User: What chemical problem does this site on the DUF503 domain-containing protein pose for an antibody Fv?
Target: MTIGFCLLELYLPESGSLKGKRSILEGLTKRVRNKFNISISELSDNDLWQKAVLGVAIVCNDSRHANQVLSKVVDLVQKDHRVHLVDYSLEMI
Starting Fv: VH: EVQLVESGGGLVQPGGSLRLSCAASGYTFSDSKINWVRQAPGKGLEWVGWINPNNGETTYAADFKRRFTFSLDTSKSTAYLQMNSLRAEDTAVYYCAKLPKDDEFNPNFEGVWGQGTLVTVSS VL: DIQLTQSPSSLSASVGDRVTITCSASQDIFDDLNWYQQKPGKAPKVLIYFAANLQSGVPSRFSGSGSGTDFTLTISSLQPEDFATYYCQQLFDDPYTFGQGTKVEIK

The two are predicted to dock like this:
């Protein structure tokens, strides 16, 4: 059993409010959940309008499989023009 | 093998009610939304809505919100579509579907449609 | 609601022909689009998911491409079993609407 974990550090250049930030993140997380069988949540605990940290987790039998799915999540986020991916990390536990 | 099997279709009078079933097998029921889609005779596909077995969340296309209700029996891995106040234009084959996820290494996330069940609303 | 417009609505083709069907969305849906094949009296089946991914068991003559608003399903060399109606569906936002369908018939 493997737990794959991915942190996504995002910049939201077009967000002008906390409500705007939440709308963008809700749209992004809805899309990720719809496309992949993963858990995703915002982990950042500050109210900055233009920054967010998302955590993504998957439970698999194989670390290669977990890495493949999480890498596709990163690719989706990199291609989504509503956010800018500043940095990410992948860890297999 | 992932399978969805609809049942409960039949002939019903206008104003009547009918409950359709969608029995799921071959995968973890809570892992995927169950979508309902219908097709009137000779027409295209129309999305009715979905239910998420993980948390019970539902979404309906606007035309169905007041008359159609989704529900679950998780012990039977079954989703239900309760249709009320039926009209002649509700005559269609009703499908349940599990839509694919992007995970080629797990066949349990392949897209699967049931065979459909016919609902006829006629006097 | 996101509208999907398929083109053409129908076509006639011969075995061996290259067939191209398009699906245009009323707004950007990224790559969140599936393609289905439906034969008369049968349930739809998934051909392509998320614009370009071929579902297991689907022949490699089928391919999908596109992103944003414009998507294409291509059958590189049409076979007798490919005469059917083809639908696109967007998965970006509720309601998850379908295109009106494209019927592919024998010439």
């Amino acid at each position: 059993m493997t737990i794959g974990f991915c942190l996504l550090e995002l910049y939201l250049p077009e967000s002008g409010s906390l409500k705007g930030k939440r709308s963008i993140l809700e749209g992004l997380t809805k899309r990720v959940r719809n496309k992949f069988n993963i858990s995703i949540s915002e982990l950042s605990d500050n109210d900055l309008w233009q920054k967010a940290v998302l955590g993504v987790a998957i439970v698999c039998n194989d670390s290669r499989h977990a890495n493949q799915v999480l890498s596709k999540v990163v690719d989706l986020v990199q291609k989504d023009h509503r956010v800018h991916l500043v940095d990410y990390s992948l860890e297999m536990i | 093998e992932v399978q969805l099997v609809e049942s409960g279709g039949g002939l019903v009078q206008p104003g009547g009610s009918l409950r359709l079933s969608c029995a799921a097998s071959g995968y973890t029921f809570s892992d995927s939304k169950i979508n309902w889609v219908r097709q009137a005779p000779g027409k295209g596909l129309e999305w009715v809505g979905w239910i998420n077995p993980n948390n019970g969340e539902t979404t309906y296309a606007a035309d169905f919100k007041r008359r159609f209700t989704f529900s679950l029996d998780t012990s039977k891995s079954t989703a239900y579509l309760q249709m009320n106040s039926l009209r002649a234009e509700d005559t269609a084959v009703y499908y349940c579907a599990k839509l694919p996820k992007d995970d080629e290494f797990n066949p349990n996330f392949e897209g699967v449609w049931g065979q459909g069940t016919l609902v006829t609303v006629s006097s | 609601d996101i509208q999907l417009t398929q083109s053409p609505s129908s076509l006639s083709a011969s075995v061996g022909d290259r067939v191209t069907i398009t699906c245009s969305a009323s707004q950007d849906i990224f790559d969140d689009l599936n393609w289905y094949q439906q034969k008369p009296g049968k349930a739809p089946k998934v051909l392509i998911y998320f614009a370009a991914n071929l579902q297991s068991g689907v022949p490699s003559r089928f391919s999908g491409s596109g992103s944003g608003t414009d998507f294409t399903l291509t059958i590189s060399s049409l076979q007798p079993e490919d005469f059917a109606t083809y639908y696109c569906q967007q998965l970006f936002d509720d309601p998850y609407t379908f295109g009106q369908g494209t019927k592919v018939e024998i010439k």

Model: The site is rich in lysine and arginine, with histidines, amides and a phenylalanine among them, so a binder must accommodate positive charge, hydrogen bonding and nonpolar surface together. All structures here are modelled, and each binding verdict is a prediction from the modelled interface, not a measurement. Numbering runs sequentially along each chain.

User: Taking the starting Fv as the running best, what does light-chain F30E+F50P+D93V do?

Model: Predicted binding is far weaker, and the mutant has no reliable pose. In the starting Fv, light-chain F30 lies against target R31, D80 and H81, F50 against target K35, and D93 pairs with target K30. Losing aromatic surface and an ion pair probably hurts, but the causes cannot be separated.

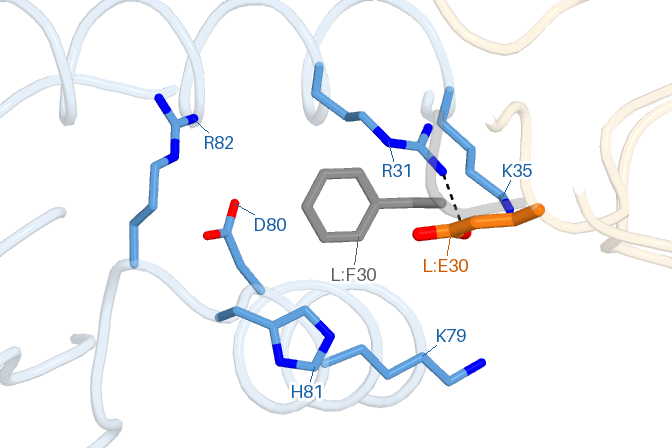
Light-chain F30E near target R31, D80 and H81, with the old side chain gray, the new one orange and target residues blue. These views use one predicted model apiece and draw its polar contacts as dashes; the discussion ignores those that don't recur across predictions.

User: What about heavy-chain K101Q+F109K with light-chain F50W?

Model: Predicted binding is about the same, so the starting Fv stays. Heavy-chain Q101 loses lysine's hydrogen bond to the target R33 backbone, and K109 gives up contact with target N37. Light-chain W50 covers target N34 as well as K35, and heavy-chain E104 gains a salt bridge to target K72. Gains and losses may cancel.

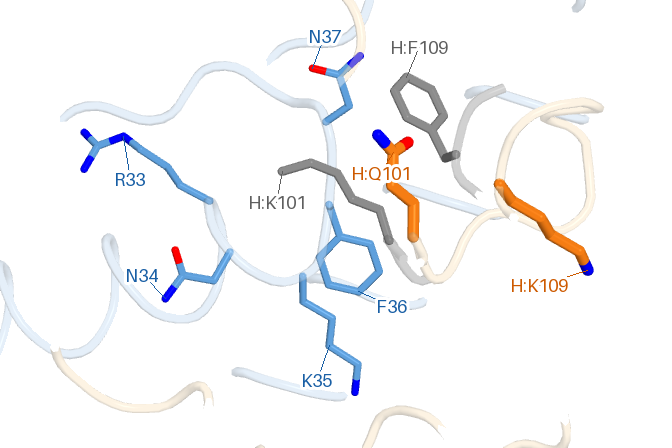
Heavy-chain K101Q+F109K beside target R33 through N37.

User: And heavy-chain D102I+F105D with light-chain L91Q?

Model: This mutant's predicted binding is weaker. Heavy-chain I102 keeps the backbone hydrogen bond to target K35 but cannot pair with K72, which heavy-chain E104 takes over. Heavy-chain D105 loses the ring's contact with target Q68, and light-chain Q91 only grazes target N34, where leucine's backbone makes a hydrogen bond.

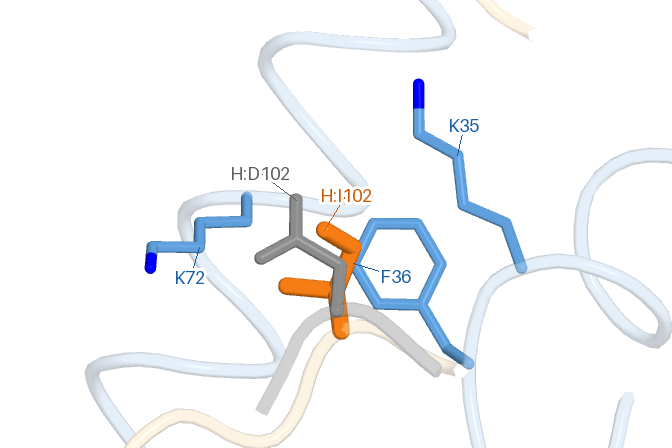
Heavy-chain D102I with target K35, F36 and K72.

User: How does heavy-chain D103S+F105D fare?

Model: Predicted binding is again weaker. Heavy-chain D103 hydrogen-bonds to target H65, which the shorter serine hardly reaches, and D105 makes no lasting contact. Both mutants carrying F105D fall behind, suggesting that the ring matters, though neither isolates it.

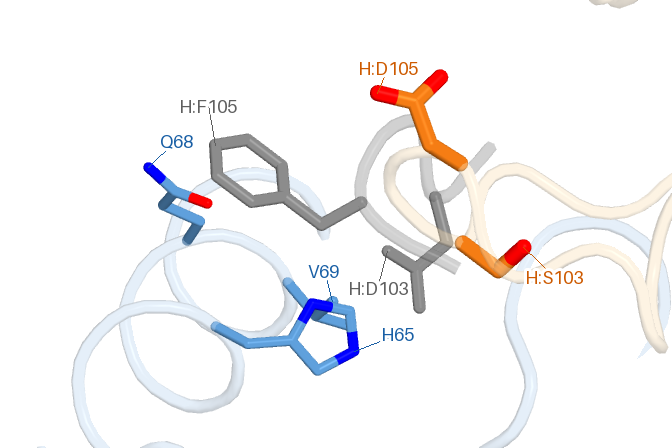
Heavy-chain D103S+F105D near target H65, Q68 and V69.

User: What happens with heavy-chain D103G and light-chain L91F+D93F?

Model: Predicted binding is much weaker, with no trustworthy model of the complex. The changes remove the carboxylates that engage target H65 and K30. They also put a ring at light-chain 91, whose backbone binds target N34, so crowding could contribute.

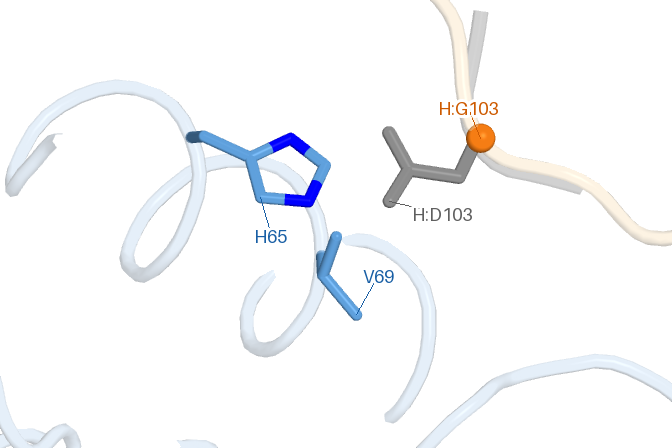
Heavy-chain D103G beside target H65 and V69.

User: What about heavy-chain D102L with light-chain Y96N?

Model: Predicted binding is stronger, and this becomes the running best. Heavy-chain L102 keeps the backbone bond to target K35 and rests against K35 and F36, a reasonable setting for a nonpolar side chain, while heavy-chain E104 takes over target K72. Light-chain N96 drops tyrosine's marginal contacts, and light-chain F30 now reaches target R82. Isoleucine at heavy-chain 102 makes the same contacts in a mutant that falls behind, so leucine's shape or the accompanying changes may explain the difference.

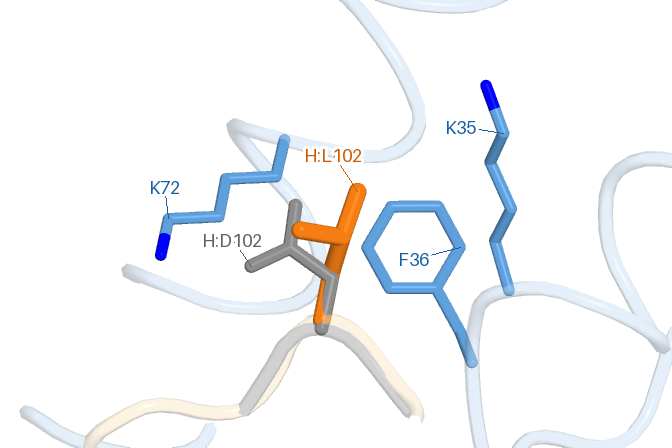
Heavy-chain D102L with target K35, F36 and K72.

User: On that background, what does light-chain F50W+F92Y+D94E do?

Model: It gives stronger predicted binding, and all three changes carry forward. In CDR-L3, Y92 stays against target R31 while its hydroxyl allows a new hydrogen bond to target R82, and E94 preserves the salt bridge to target K30. The larger W50 in CDR-L2 spans target N34 and K35. Each keeps its old role while extending its reach, though none can be credited alone.

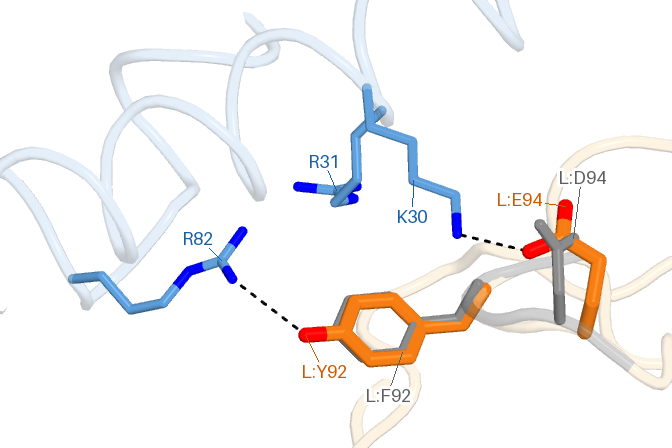
Light-chain F92Y+D94E with target K30, R31 and R82.

User: And heavy-chain L102W with light-chain Y92N?

Model: Predicted binding is weaker than for the running best. Heavy-chain W102 reaches target Q68, V69 and K72, but the salt bridge from heavy-chain E104 to K72 disappears, perhaps displaced by the bulky ring. Light-chain N92 only brushes target K30 and R31 and loses the bond to R82.

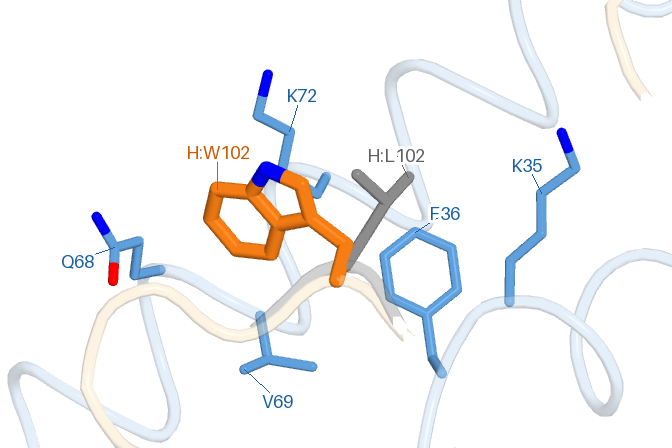
Heavy-chain L102W among target F36, Q68, V69 and K72.

User: How about heavy-chain E104D with light-chain D31E+D32N?

Model: Far weaker binding is predicted, and the pose is uncertain. In the running best, light-chain D31 and D32 each pair with target R31 and K35, while heavy-chain E104 engages target Q68 and K72. These chemically modest changes remove one charge and shift the reach of two others, so the ion pairs may need precise geometry.

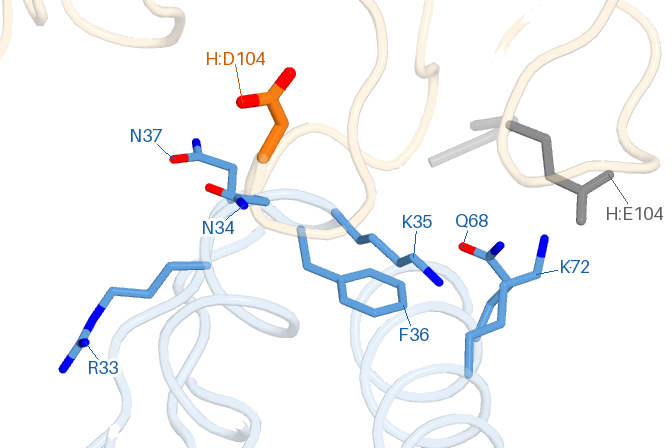
Heavy-chain E104D, laid onto the earlier design's pose, near target Q68 and K72.

User: What comes of heavy-chain F105H with light-chain F30N+E94T?

Model: Predicted binding is much weaker, without a dependable pose. Heavy-chain F105 lies along target R64, H65 and Q68, and light-chain F30 spans target R31 and D80 through R82. Smaller polar replacements probably cover these patches poorly, and threonine cannot form a salt bridge with target K30.

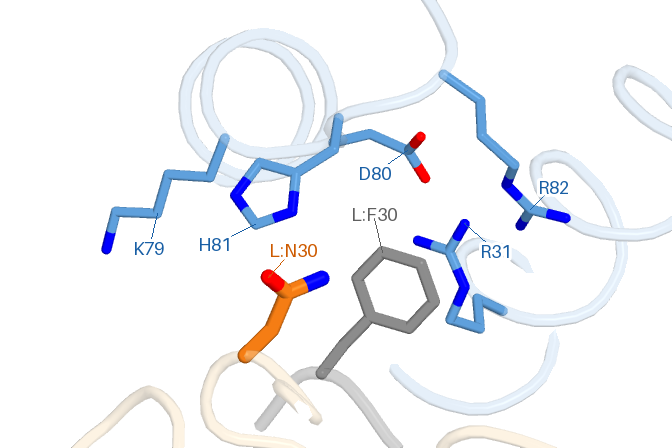
Light-chain F30N near target R31, D80, H81 and R82.

User: And light-chain D28A+D32Y?

Model: Here too predicted binding is far weaker, and no convincing pose emerges. Alanine cannot keep light-chain D28's hydrogen bond to target H81. Tyrosine puts a large neutral ring where an acid pairs with target R31 and K35, plausibly a poor fit in both size and charge.

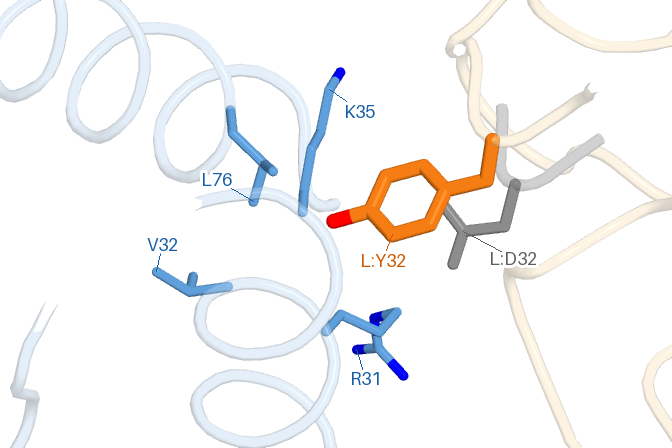
Light-chain D32Y beside target R31 and K35.

User: What does heavy-chain K33R+F109Y do?

Model: Predicted binding is essentially unchanged, so neither change is kept. Heavy-chain R33 hydrogen-bonds to target N34 just as lysine does. Heavy-chain Y109 adds a hydrogen bond to target N37, but heavy-chain K101 loses contact with that residue, possibly offsetting the gain.

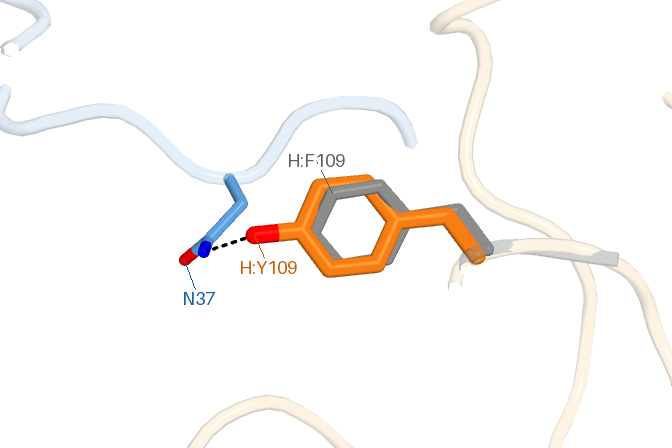
Heavy-chain F109Y beside target N37.

User: What about heavy-chain K101I with light-chain D32G+D93I?

Model: The mutant has far weaker predicted binding and cannot be placed reliably. It removes the lysine that bonds to the target R33 backbone and the acids facing target K30, R31 and K35. Since an earlier mutant tolerates glutamine at heavy-chain 101, the acids are the likelier cause, although isoleucine could also be at fault.

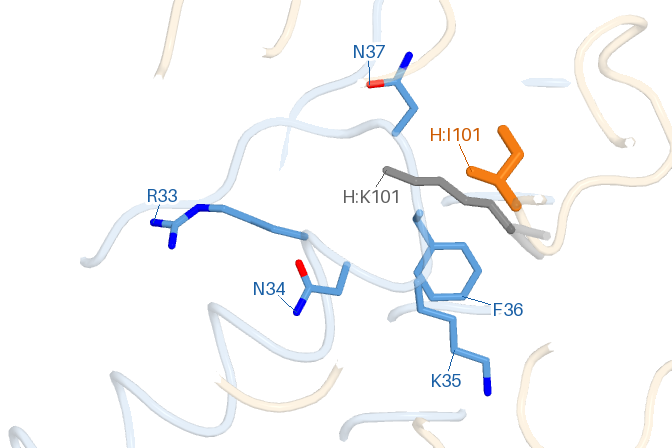
Heavy-chain K101I beside target R33 through N37.

User: How does heavy-chain F105N+F109L with light-chain F30I fare?

Model: Predicted binding is far weaker. Heavy-chain N105 hydrogen-bonds to target Q68 but leaves R64 and H65, while L109 still touches target N37. Light-chain I30 keeps target R31 and D80 but loses H81 and R82, and the bonds to those two from light-chain D28 and Y92 vanish, although light-chain D31 gains a salt bridge to target K79. This suggests that broad rings help hold neighboring contacts in place.

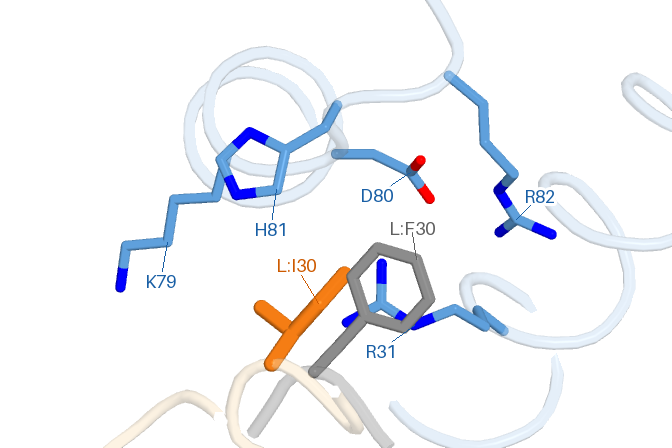
Light-chain F30I near target R31, D80, H81 and R82.

User: And heavy-chain L99I+N108G+F109Y?

Model: Predicted binding is stronger, making this the running best. Heavy-chain Y109 hydrogen-bonds to target N37, as now does heavy-chain D31, while heavy-chain K101 loses that contact. Heavy-chain 99 and 108 make no steady target contact before or after. F109Y brings no net gain alongside K33R, so I99 or G108 may help by adjusting CDR-H3, but the contacts do not settle it.

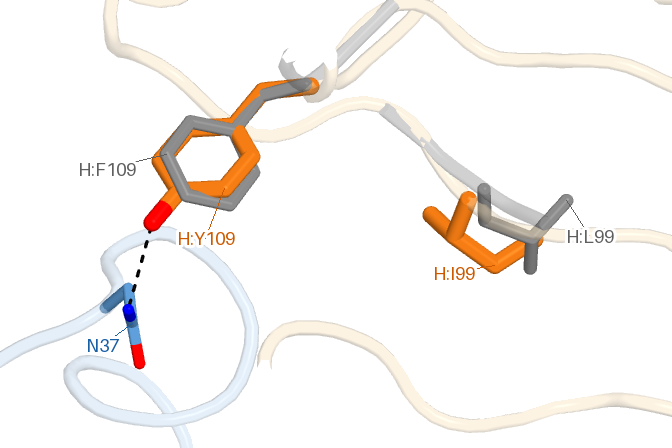
Heavy-chain F109Y+L99I with target N37.

User: Which design is best overall?

Model: That mutant, with far stronger predicted binding than the starting Fv and a confidently modelled interface. It carries heavy-chain L99I+D102L+N108G+F109Y and light-chain F50W+F92Y+D94E+Y96N.
Final Fv: VH: EVQLVESGGGLVQPGGSLRLSCAASGYTFSDSKINWVRQAPGKGLEWVGWINPNNGETTYAADFKRRFTFSLDTSKSTAYLQMNSLRAEDTAVYYCAKIPKLDEFNPGYEGVWGQGTLVTVSS VL: DIQLTQSPSSLSASVGDRVTITCSASQDIFDDLNWYQQKPGKAPKVLIYWAANLQSGVPSRFSGSGSGTDFTLTISSLQPEDFATYYCQQLYDEPNTFGQGTKVEIK

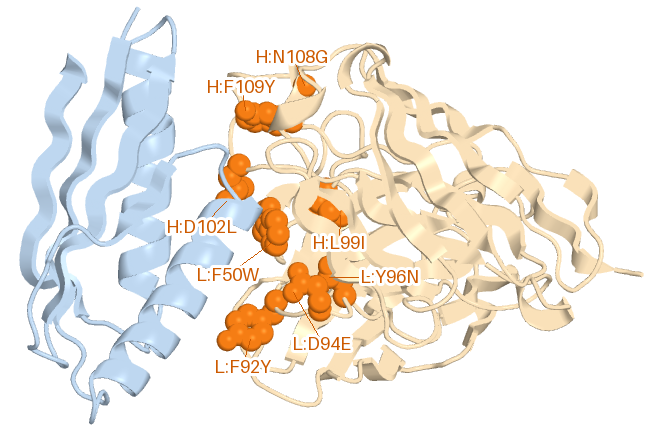
The final complex, with the target pale blue, the binder pale orange and side chains that differ from the start as orange spheres.

User: What does this target want from a binder?

Model: The predictions favor acids facing its positive charges: light-chain D31 and D32 at target R31 and K35, light-chain D93 and an acid at 94 at target K30, and heavy-chain E104 at target K72. Heavy-chain D103 and light-chain D28 supply hydrogen bonds to target H65 and H81.

They also favor aromatic rings: light-chain F30 across target R31 and D80 through R82, light-chain W50 over target N34 and K35, and heavy-chain F105 along target R64, H65 and Q68. Tyrosines at light-chain 92 and heavy-chain 109 add hydrogen bonds to target R82 and N37. At heavy-chain 102, leucine fits against target K35 and F36, with E104 serving K72.

The predictions argue against neutralizing the light-chain acids, shrinking the rings at light-chain 30 and 92 or heavy-chain 105, and possibly overfilling heavy-chain 102. Every mutant combines changes, so these preferences remain inferences.